# Shaping a minibinder for a DUF4440 protein

A phenylalanine near the start of the target chain offers a broad aromatic ring for a binder to close around. It belongs to a DUF4440 domain-containing protein from Alteromonadales, approached here by a 91-residue helical minibinder. All structures and binding effects below are inferred by computation, not observed in experiments.

Target sequence: MNFKLDNLLVELELYLQKPEVRASRTELERLIGDDFLEFAATGHQFGKDEVLARLPDERQPHIEASLFTVRELSADVCQITYRAKLKKADDNVIGFSIRSSIWRKHRESWQIVFHQGTQCKPF

Starting binder: SKKELEKRLFKESQKKIKKGLKKMAKAKTEEEKERVLDEAVEELKKMSPAELKQFYNALNIVDFKEPREMGAKPPDVVEFLQRMARFIEER

This is the structural model for those sequences.
Amino acid sequence: MNFKLDNLLVELELYLQKPEVRASRTELERLIGDDFLEFAATGHQFGKDEVLARLPDERQPHIEASLFTVRELSADVCQITYRAKLKKADDNVIGFSIRSSIWRKHRESWQIVFHQGTQCKPF
Amino acid sequence: SKKELEKRLFKESQKKIKKGLKKMAKAKTEEEKERVLDEAVEELKKMSPAELKQFYNALNIVDFKEPREMGAKPPDVVEFLQRMARFIEER
Repeated sequence: MNFKLDNLLVELELYLQKPEVRASRTELERLIGDDFLEFAATGHQFGKDEVLARLPDERQPHIEASLFTVRELSADVCQITYRAKLKKADDNVIGFSIRSSIWRKHRESWQIVFHQGTQCKPF
Repeated sequence: SKKELEKRLFKESQKKIKKGLKKMAKAKTEEEKERVLDEAVEELKKMSPAELKQFYNALNIVDFKEPREMGAKPPDVVEFLQRMARFIEER
């Protein structure tokens, strides 16, 4: 018997994108793995400590994500891919990207351990 | 009939899952959440193989819209569903 994970992980990815979650140290600590690495679409790279130290007081664009695919890489590791529009508060689109996240299971909890954004053509 | 029994057990399983998720949504501390999880596992221990099969099938079709309407956070829903599924898979 196989328990289906696809929708669960997509919901975790979407939850992590919510402004209120990104402003919550408690939620970020439980959802982000200690070995987390991000390659931002701008070419900057950083880990969990920088995410937690950089409070979301900086104006963050809204992400509109679509076309999710989930790949089970192992029983405890899944990759999520999707595309994103970055929008300002006034709904103006300021960027397009394709994105990849890796989520790892620890006991009954899942944590994101990798995220990469790659700038792409408008869609 | 066998189909009628399975349908009834499936509906009963859905009700039990909803109740467990409501308890998760109401839990205020990690200790309370763990207690909800432990109680749910104890209920699974009382189930027949036929009940466990239908409970497992019901776990696989949970609609996140409904748990979200009850205030359950996605990470807590995931933890609940996985704990129950893992218990059944390991029997």

At the outset, binder Y56, L59, N60, L81 and A85 surround that ring, target F3. Binder P75 rests against target L12, Y15, R30 and L31, while binder Q82 reaches target E108 and W110. Each mutant is made from the running best, initially the starting binder, and compared with it.

## Behind the binding face

Q: Binder A50 and I61, in helix 3, make no lasting contact with the target. What do you predict for target engagement after A50->E and I61->A?

A: Probably much stronger engagement, and both replacements enter the running best. Neither new residue touches the target steadily, though binder E89 gains a hydrogen bond to the backbone of target F3. The effect may be indirect, and neither replacement can be credited alone.

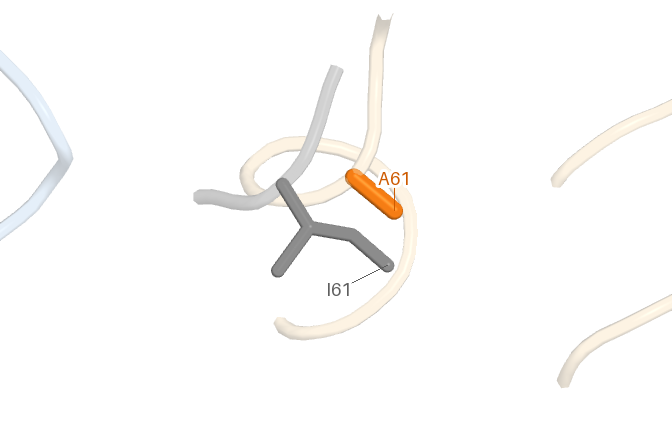
I61->A is shown with the old side chain gray and the new one orange; target residues, blue in close-ups, are too distant to appear here. The close-ups each come from a single predicted structure, whose polar contacts are dashed; some don't hold up in repeat predictions, and the text doesn't count them.

Q: Binder M47 lies in a loop, with no steady hold on the target. Does M47->F give better affinity than the running best has?

A: Yes, predicted affinity is better, and F47 is carried forward. It also stays off the target, so the contacts do not explain the gain.

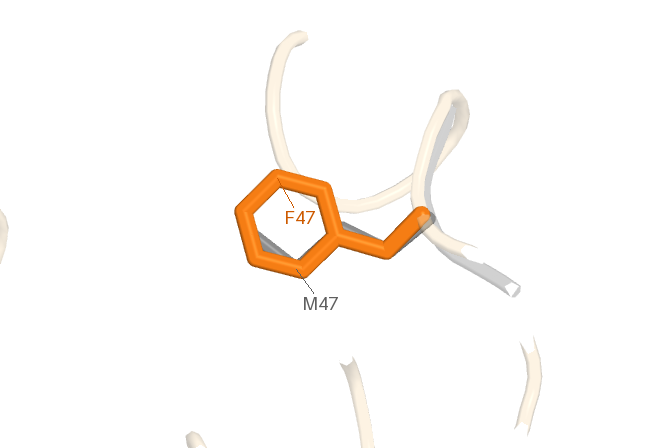
M47->F is shown, with no target residue near enough to draw.

## Helix 5 and its neighbours

Q: Binder E79, in helix 5, forms a salt bridge with target R30. True or false: relative to the running best, E79->L would favor binding.

A: False; predicted binding is about the same, and E79 stays. L79 leans on target E108 instead, which suggests that the bridge is dispensable or that the new packing offsets its loss.

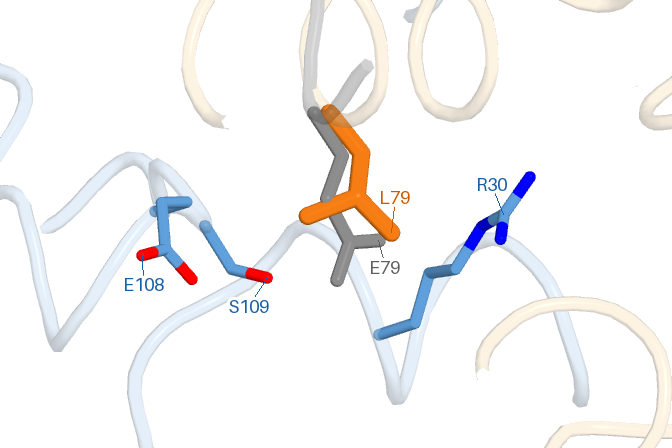
E79->L appears beside target R30, E108 and S109.

Q: Binder F64 touches target L8 and E11, binder P74 and P75 meet the patch around target Y15, and binder A85 touches target F3. How would binding shift with F64->R, P74->Y, P75->E and A85->F?

A: It would likely weaken greatly, and the mutant is dropped. No reliable bound arrangement emerges. Adding charge and bulk to largely nonpolar contacts is a plausible cause.

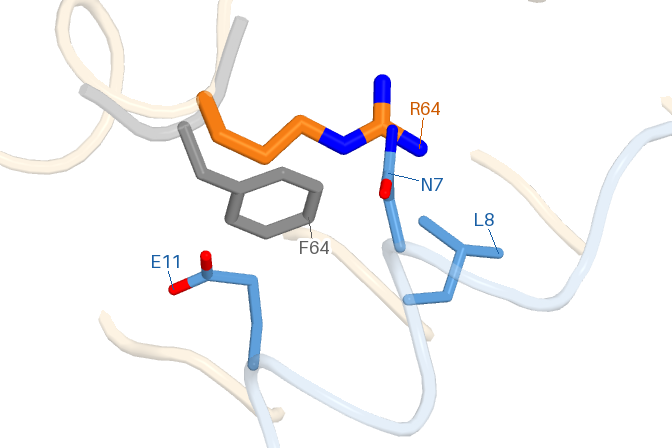
F64->R is overlaid on the earlier pose, near target N7, L8 and E11.

Q: Binder L81, in helix 5, lies against target F3. Would you expect L81->A to destabilise the complex?

A: Yes, the complex is likely destabilised severely, so L81 stays. Alanine still reaches target F3, while binder F64 picks up target N7 and binder Q82 loses target L8. A methyl group probably leaves empty space that leucine fills.

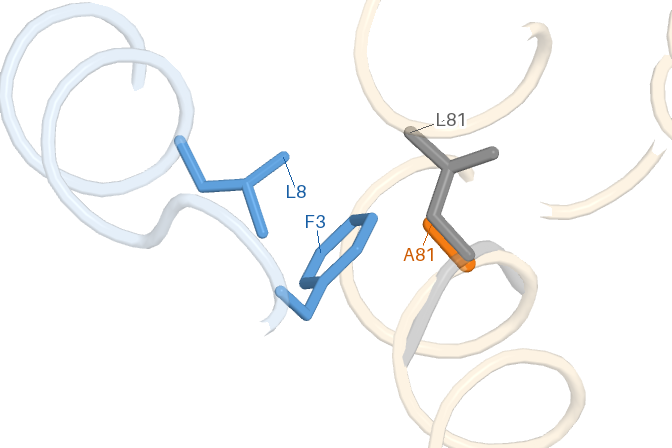
L81->A is shown with target F3 and L8.

Q: Binder K73 and D76 form salt bridges with target E27 and R30, respectively. Binder Q82 hydrogen-bonds to target W110, and binder E89 to the target F3 backbone. What consequence do you predict for engagement from K73->L, D76->W, Q82->H and E89->V?

A: Probably far weaker engagement, and nothing is kept. The binder cannot be placed with confidence, perhaps because so many polar pairings are disturbed together.

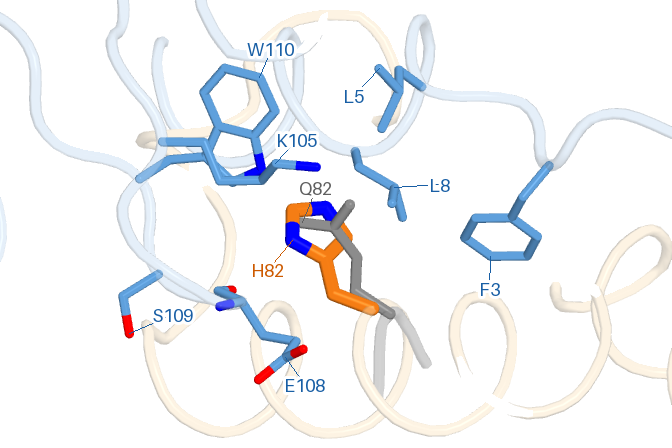
Q82->H is overlaid on the earlier pose, with target residues including L8, E108 and W110.

Q: Binder F64 covers target L8 and E11, binder P74 meets target Y15, and binder L81 and A85 flank target F3. Do F64->N, P74->M, L81->V and A85->R improve affinity over the running best?

A: No, predicted affinity is far poorer, and the mutant is set aside. Its position on the target is uncertain. Lost nonpolar surface and an arginine crowding target F3 could both contribute.

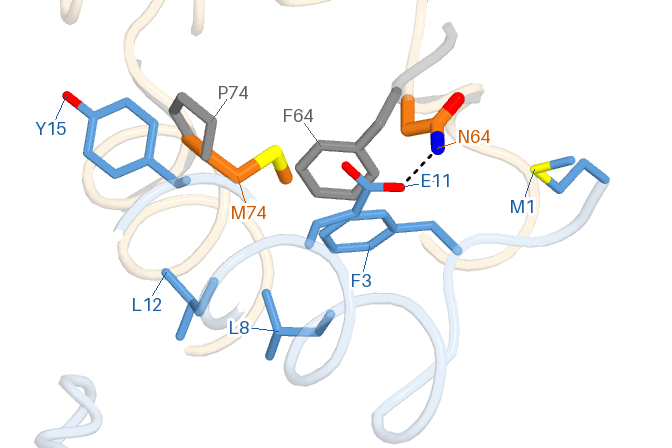
P74->M and F64->N appear with target residues including L8, E11 and Y15.

## Around target W110 and F3

Q: Binder Q14 (helix 1) and P67 (helix 4) lack steady target contacts. Binder E79 pairs with target R30, and binder Q82 touches target L8, E108 and W110. True or false: Q14->K, P67->A, E79->P and Q82->Y would favor binding.

A: True, as predicted; this mutant becomes the running best. Binder P79 rests on target E108, and binder Y82 on target L5, K105 and W110. In helix 2, binder E30 gains contacts with target R107 and S109, and binder E31 a salt bridge to target R107, although binder N60 loses its hydrogen bond to the target K4 backbone. Aromatic packing and the helix 2 contacts may explain the gain, but the replacements are not tested separately.

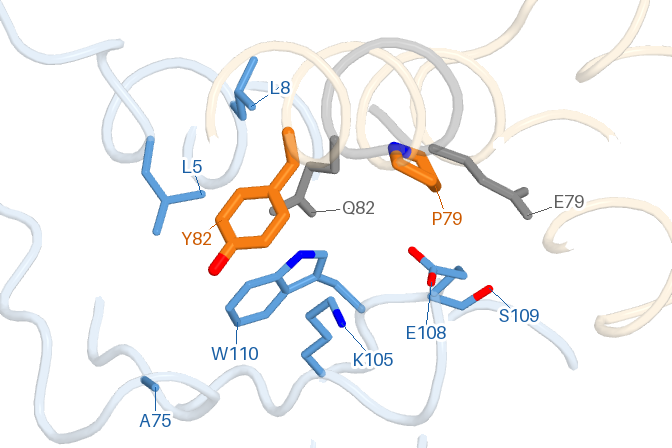
Q82->Y and E79->P are shown with target residues including L5, K105, E108 and W110.

Q: Binder L37 touches target E108, while binder L59, N60 and L81 gather around target F3. How would binding shift if the binder took on L37->F, L59->E, N60->R and L81->F?

A: It would likely weaken sharply, so the running best stands. There is no trustworthy pose to inspect, but charges and extra bulk probably suit the surroundings of target F3 poorly.

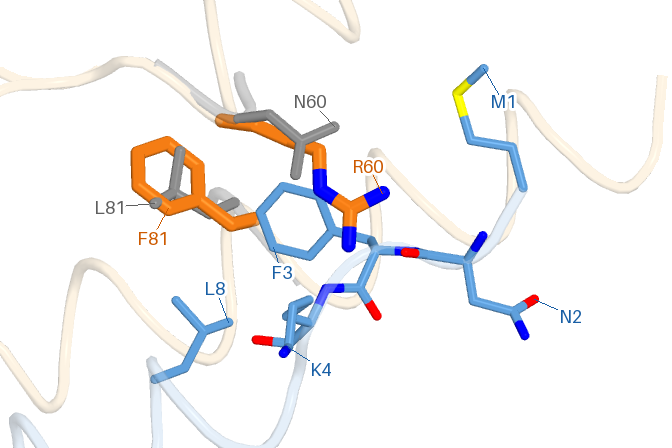
N60->R and L81->F are overlaid on the earlier pose, near target F3, K4 and L8.

Q: Binder F64, in helix 4, lies on target L8 and E11. Binder E89 touches target F3 and hydrogen-bonds to its backbone. Would you expect F64->Y with E89->W to destabilise the complex?

A: Yes, the complex is likely much less stable, and neither is kept. The binder shifts: its Y64 retains target E11 but not L8, its W89 touches target F3 without the hydrogen bond, and its K73 loses the bridge to target E27. Either larger side chain might force that movement.

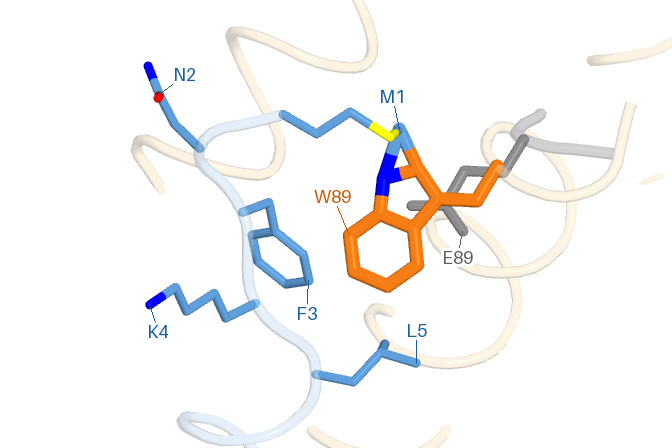
E89->W is shown beside target M1 through L5.

## Helix 5 and the target loop around E108

Q: Binder P75 nestles among target L12, Y15, R30 and L31, and binder Y82 among target L5, K105 and W110. What do you predict for engagement after P75->A and Y82->T?

A: Probably much weaker engagement, so both are discarded. Binder A75 keeps only target L31, and binder T82 merely grazes its surroundings. Helix 2 lets go of target R107, although binder E30 finds target R30. The smaller side chains probably underfill both patches.

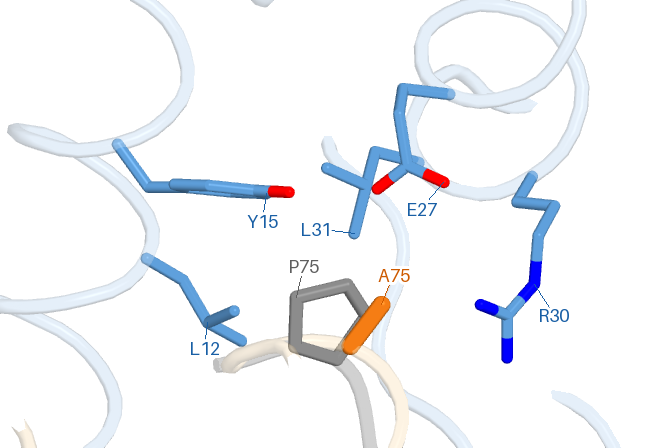
P75->A appears with target L12, Y15, E27, R30 and L31.

Q: Binder P79 sits against target E108. Does P79->N give better affinity than the running best has?

A: No, computed affinity is far poorer, and P79 remains. Asparagine touches target S109 instead, and binder E30 and E31 lose contacts with target R107 and S109. Proline's rigid ring may set a local geometry that lets helix 2 reach this loop.

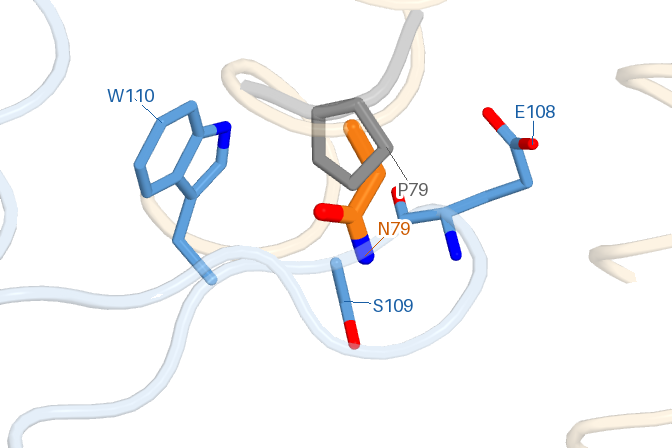
P79->N is shown with target E108, S109 and W110.

Q: Binder L81 contacts target F3 and L8, and binder R83 forms a salt bridge with target E108. True or false: L81->F with R83->N would favor binding.

A: False; the pair is predicted to disfavor binding strongly and is not adopted. Binder F81 keeps the same partners, binder N83 hydrogen-bonds to target E108, and binder E34 now lies near that same acid. Lost charge balance, an oversized ring or both could be responsible.

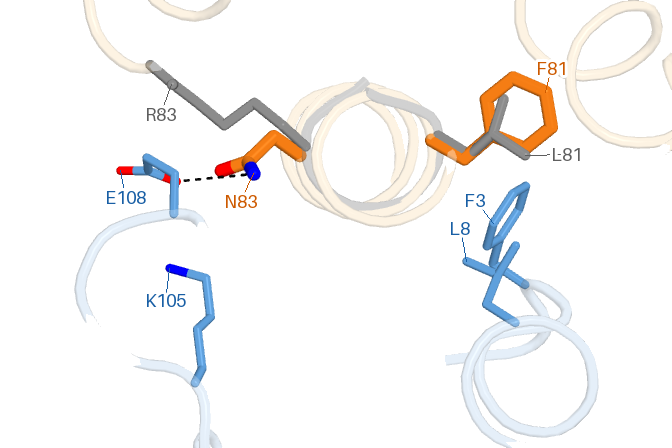
L81->F and R83->N appear with target F3, L8, K105 and E108.

## The patches around target Y15 and F3

Q: Binder E30 engages target R107 through S109, binder P75 the patch around target Y15, binder D76 target R30, and binder E89 target F3. How would binding shift with E30->S, P75->E, D76->W and E89->S?

A: It would likely weaken a great deal, and none is retained. The modelled placement is too doubtful to read contacts from. A carboxylate beside the target's leucines and the loss of a salt bridge are possible causes.

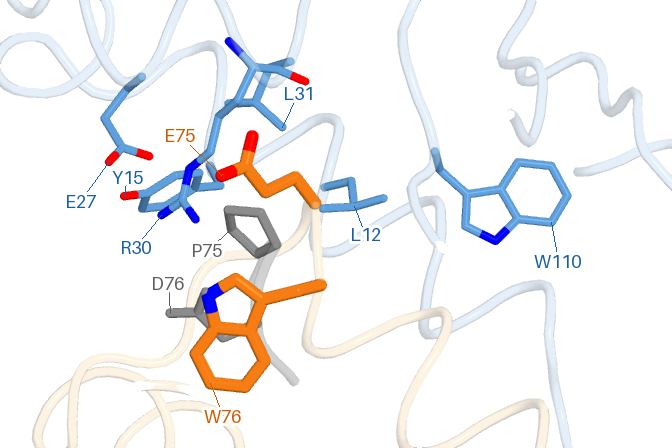
P75->E and D76->W are overlaid on the earlier pose, near target L12, Y15, R30 and L31.

Q: Binder P75 touches target L12, Y15, R30 and L31. Would you expect P75->A alone to destabilise the complex?

A: Yes, the complex is likely destabilised, so proline stays. Alanine touches target L31 and makes a backbone hydrogen bond to target R30, but no longer reaches target L12 or Y15. Binder E30 also loses target R107 and S109. The proline ring appears to fit this patch more fully.

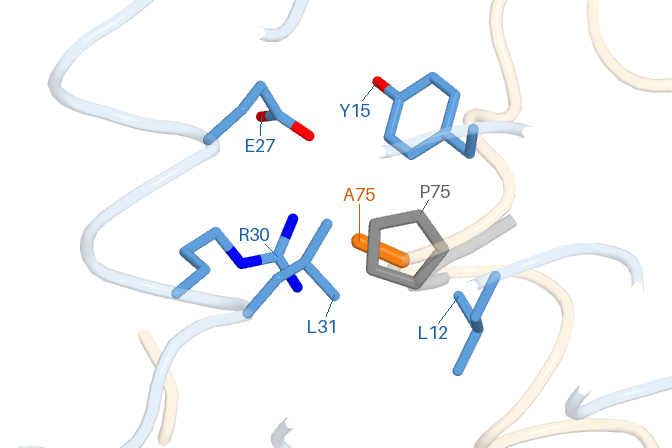
P75->A is shown among target L12, Y15, E27, R30 and L31.

Q: Binder N60 and L81 touch target F3, binder P79 touches target E108, and binder R68 only brushes target Y15, K18 and E20. What do you predict for engagement after N60->M, R68->Y, P79->I and L81->V?

A: Probably weaker engagement, leaving the running best unchanged. Binder M60 and V81 trade target F3 for K4, and binder Y68 remains marginal. Binder I79 touches target E108 and S109, while helix 2 loses target R107. Looser packing at either the ring or the loop may account for the decline.

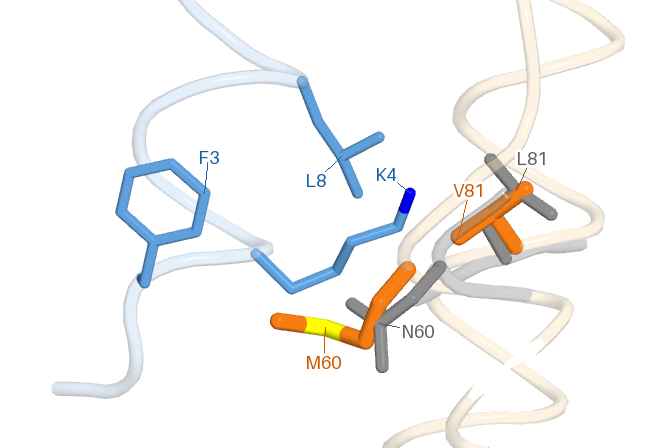
N60->M and L81->V appear with target F3, K4 and L8.

Q: Binder E89, late in helix 5, rests on target F3 and hydrogen-bonds to its backbone. Does E89->D give better affinity than the running best has?

A: No, predicted affinity is about equal, and E89 is kept. The shorter aspartate only skims target M1 and F3, which suggests that the hydrogen bond contributes little here.

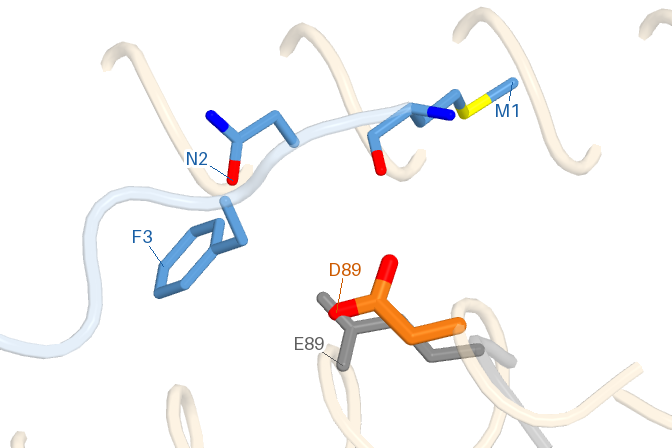
E89->D is shown with target M1, N2 and F3.

Q: Binder P75 occupies the patch formed by target L12, Y15, R30 and L31. True or false: relative to the running best, P75->Y would favor binding.

A: False; it is expected to disfavor binding and is not kept. Tyrosine touches target Y15, E27, R30 and L31, hydrogen-bonding to E27 and, through its backbone, to R30. It misses target L12, however, and binder K73 leaves target Y15. A compact fit seems to matter more than added hydrogen bonds.

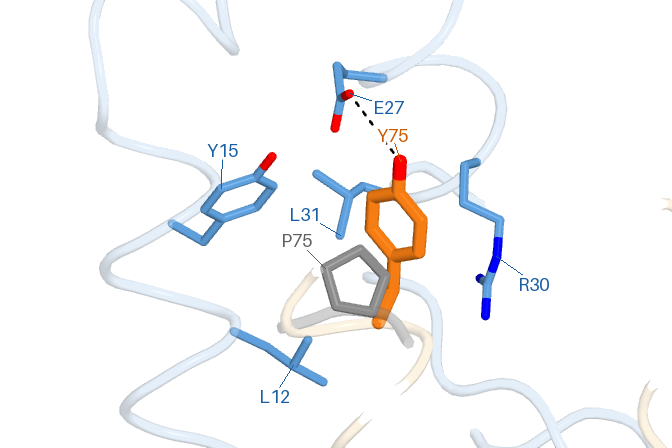
P75->Y appears with target L12, Y15, E27, R30 and L31.

## The whole interface

The overall best design carries Q14->K, M47->F, A50->E, I61->A, P67->A, E79->P and Q82->Y. It is predicted to bind far better than the starting binder, with a confidently modelled interface.

Final binder: SKKELEKRLFKESKKKIKKGLKKMAKAKTEEEKERVLDEAVEELKKFSPEELKQFYNALNAVDFKEAREMGAKPPDVVPFLYRMARFIEER

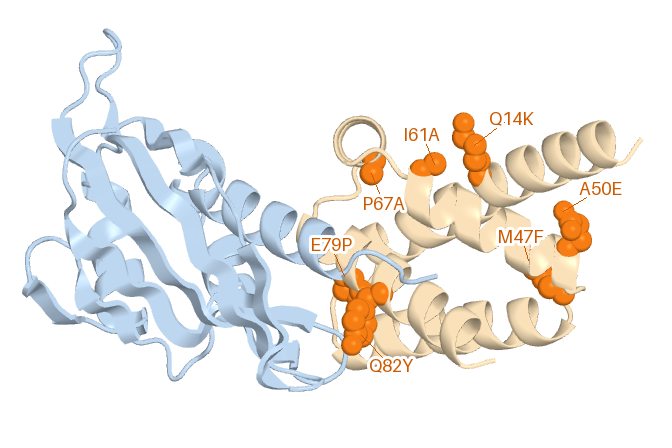
The final complex shows the target in pale blue and the binder in pale orange, with side chains that differ from the start as orange spheres.

The predictions favor closely fitted nonpolar packing around target F3, L8, L12 and Y15, much of it from binder helix 5. Single replacements give the firmest support for the binder's leucine at 81 and prolines at 75 and 79. Combined replacements suggest, less directly, keeping binder F64, an aromatic residue at 82 beside target W110, and a small A85 and nonpolar L59 beside target F3.

Around this core, the favored design pairs opposite charges: binder K73 with target E27, binder D76 with target R30, binder R83 with target E108, and the helix 2 acids with target R107. Binder position 89 accepts either acid, and positions off the binding face can also improve predicted binding. The predictions argue against shrinking binder L81, making P75 smaller or bulkier, or giving up P79, and, more tentatively, against putting charges into the nonpolar patches.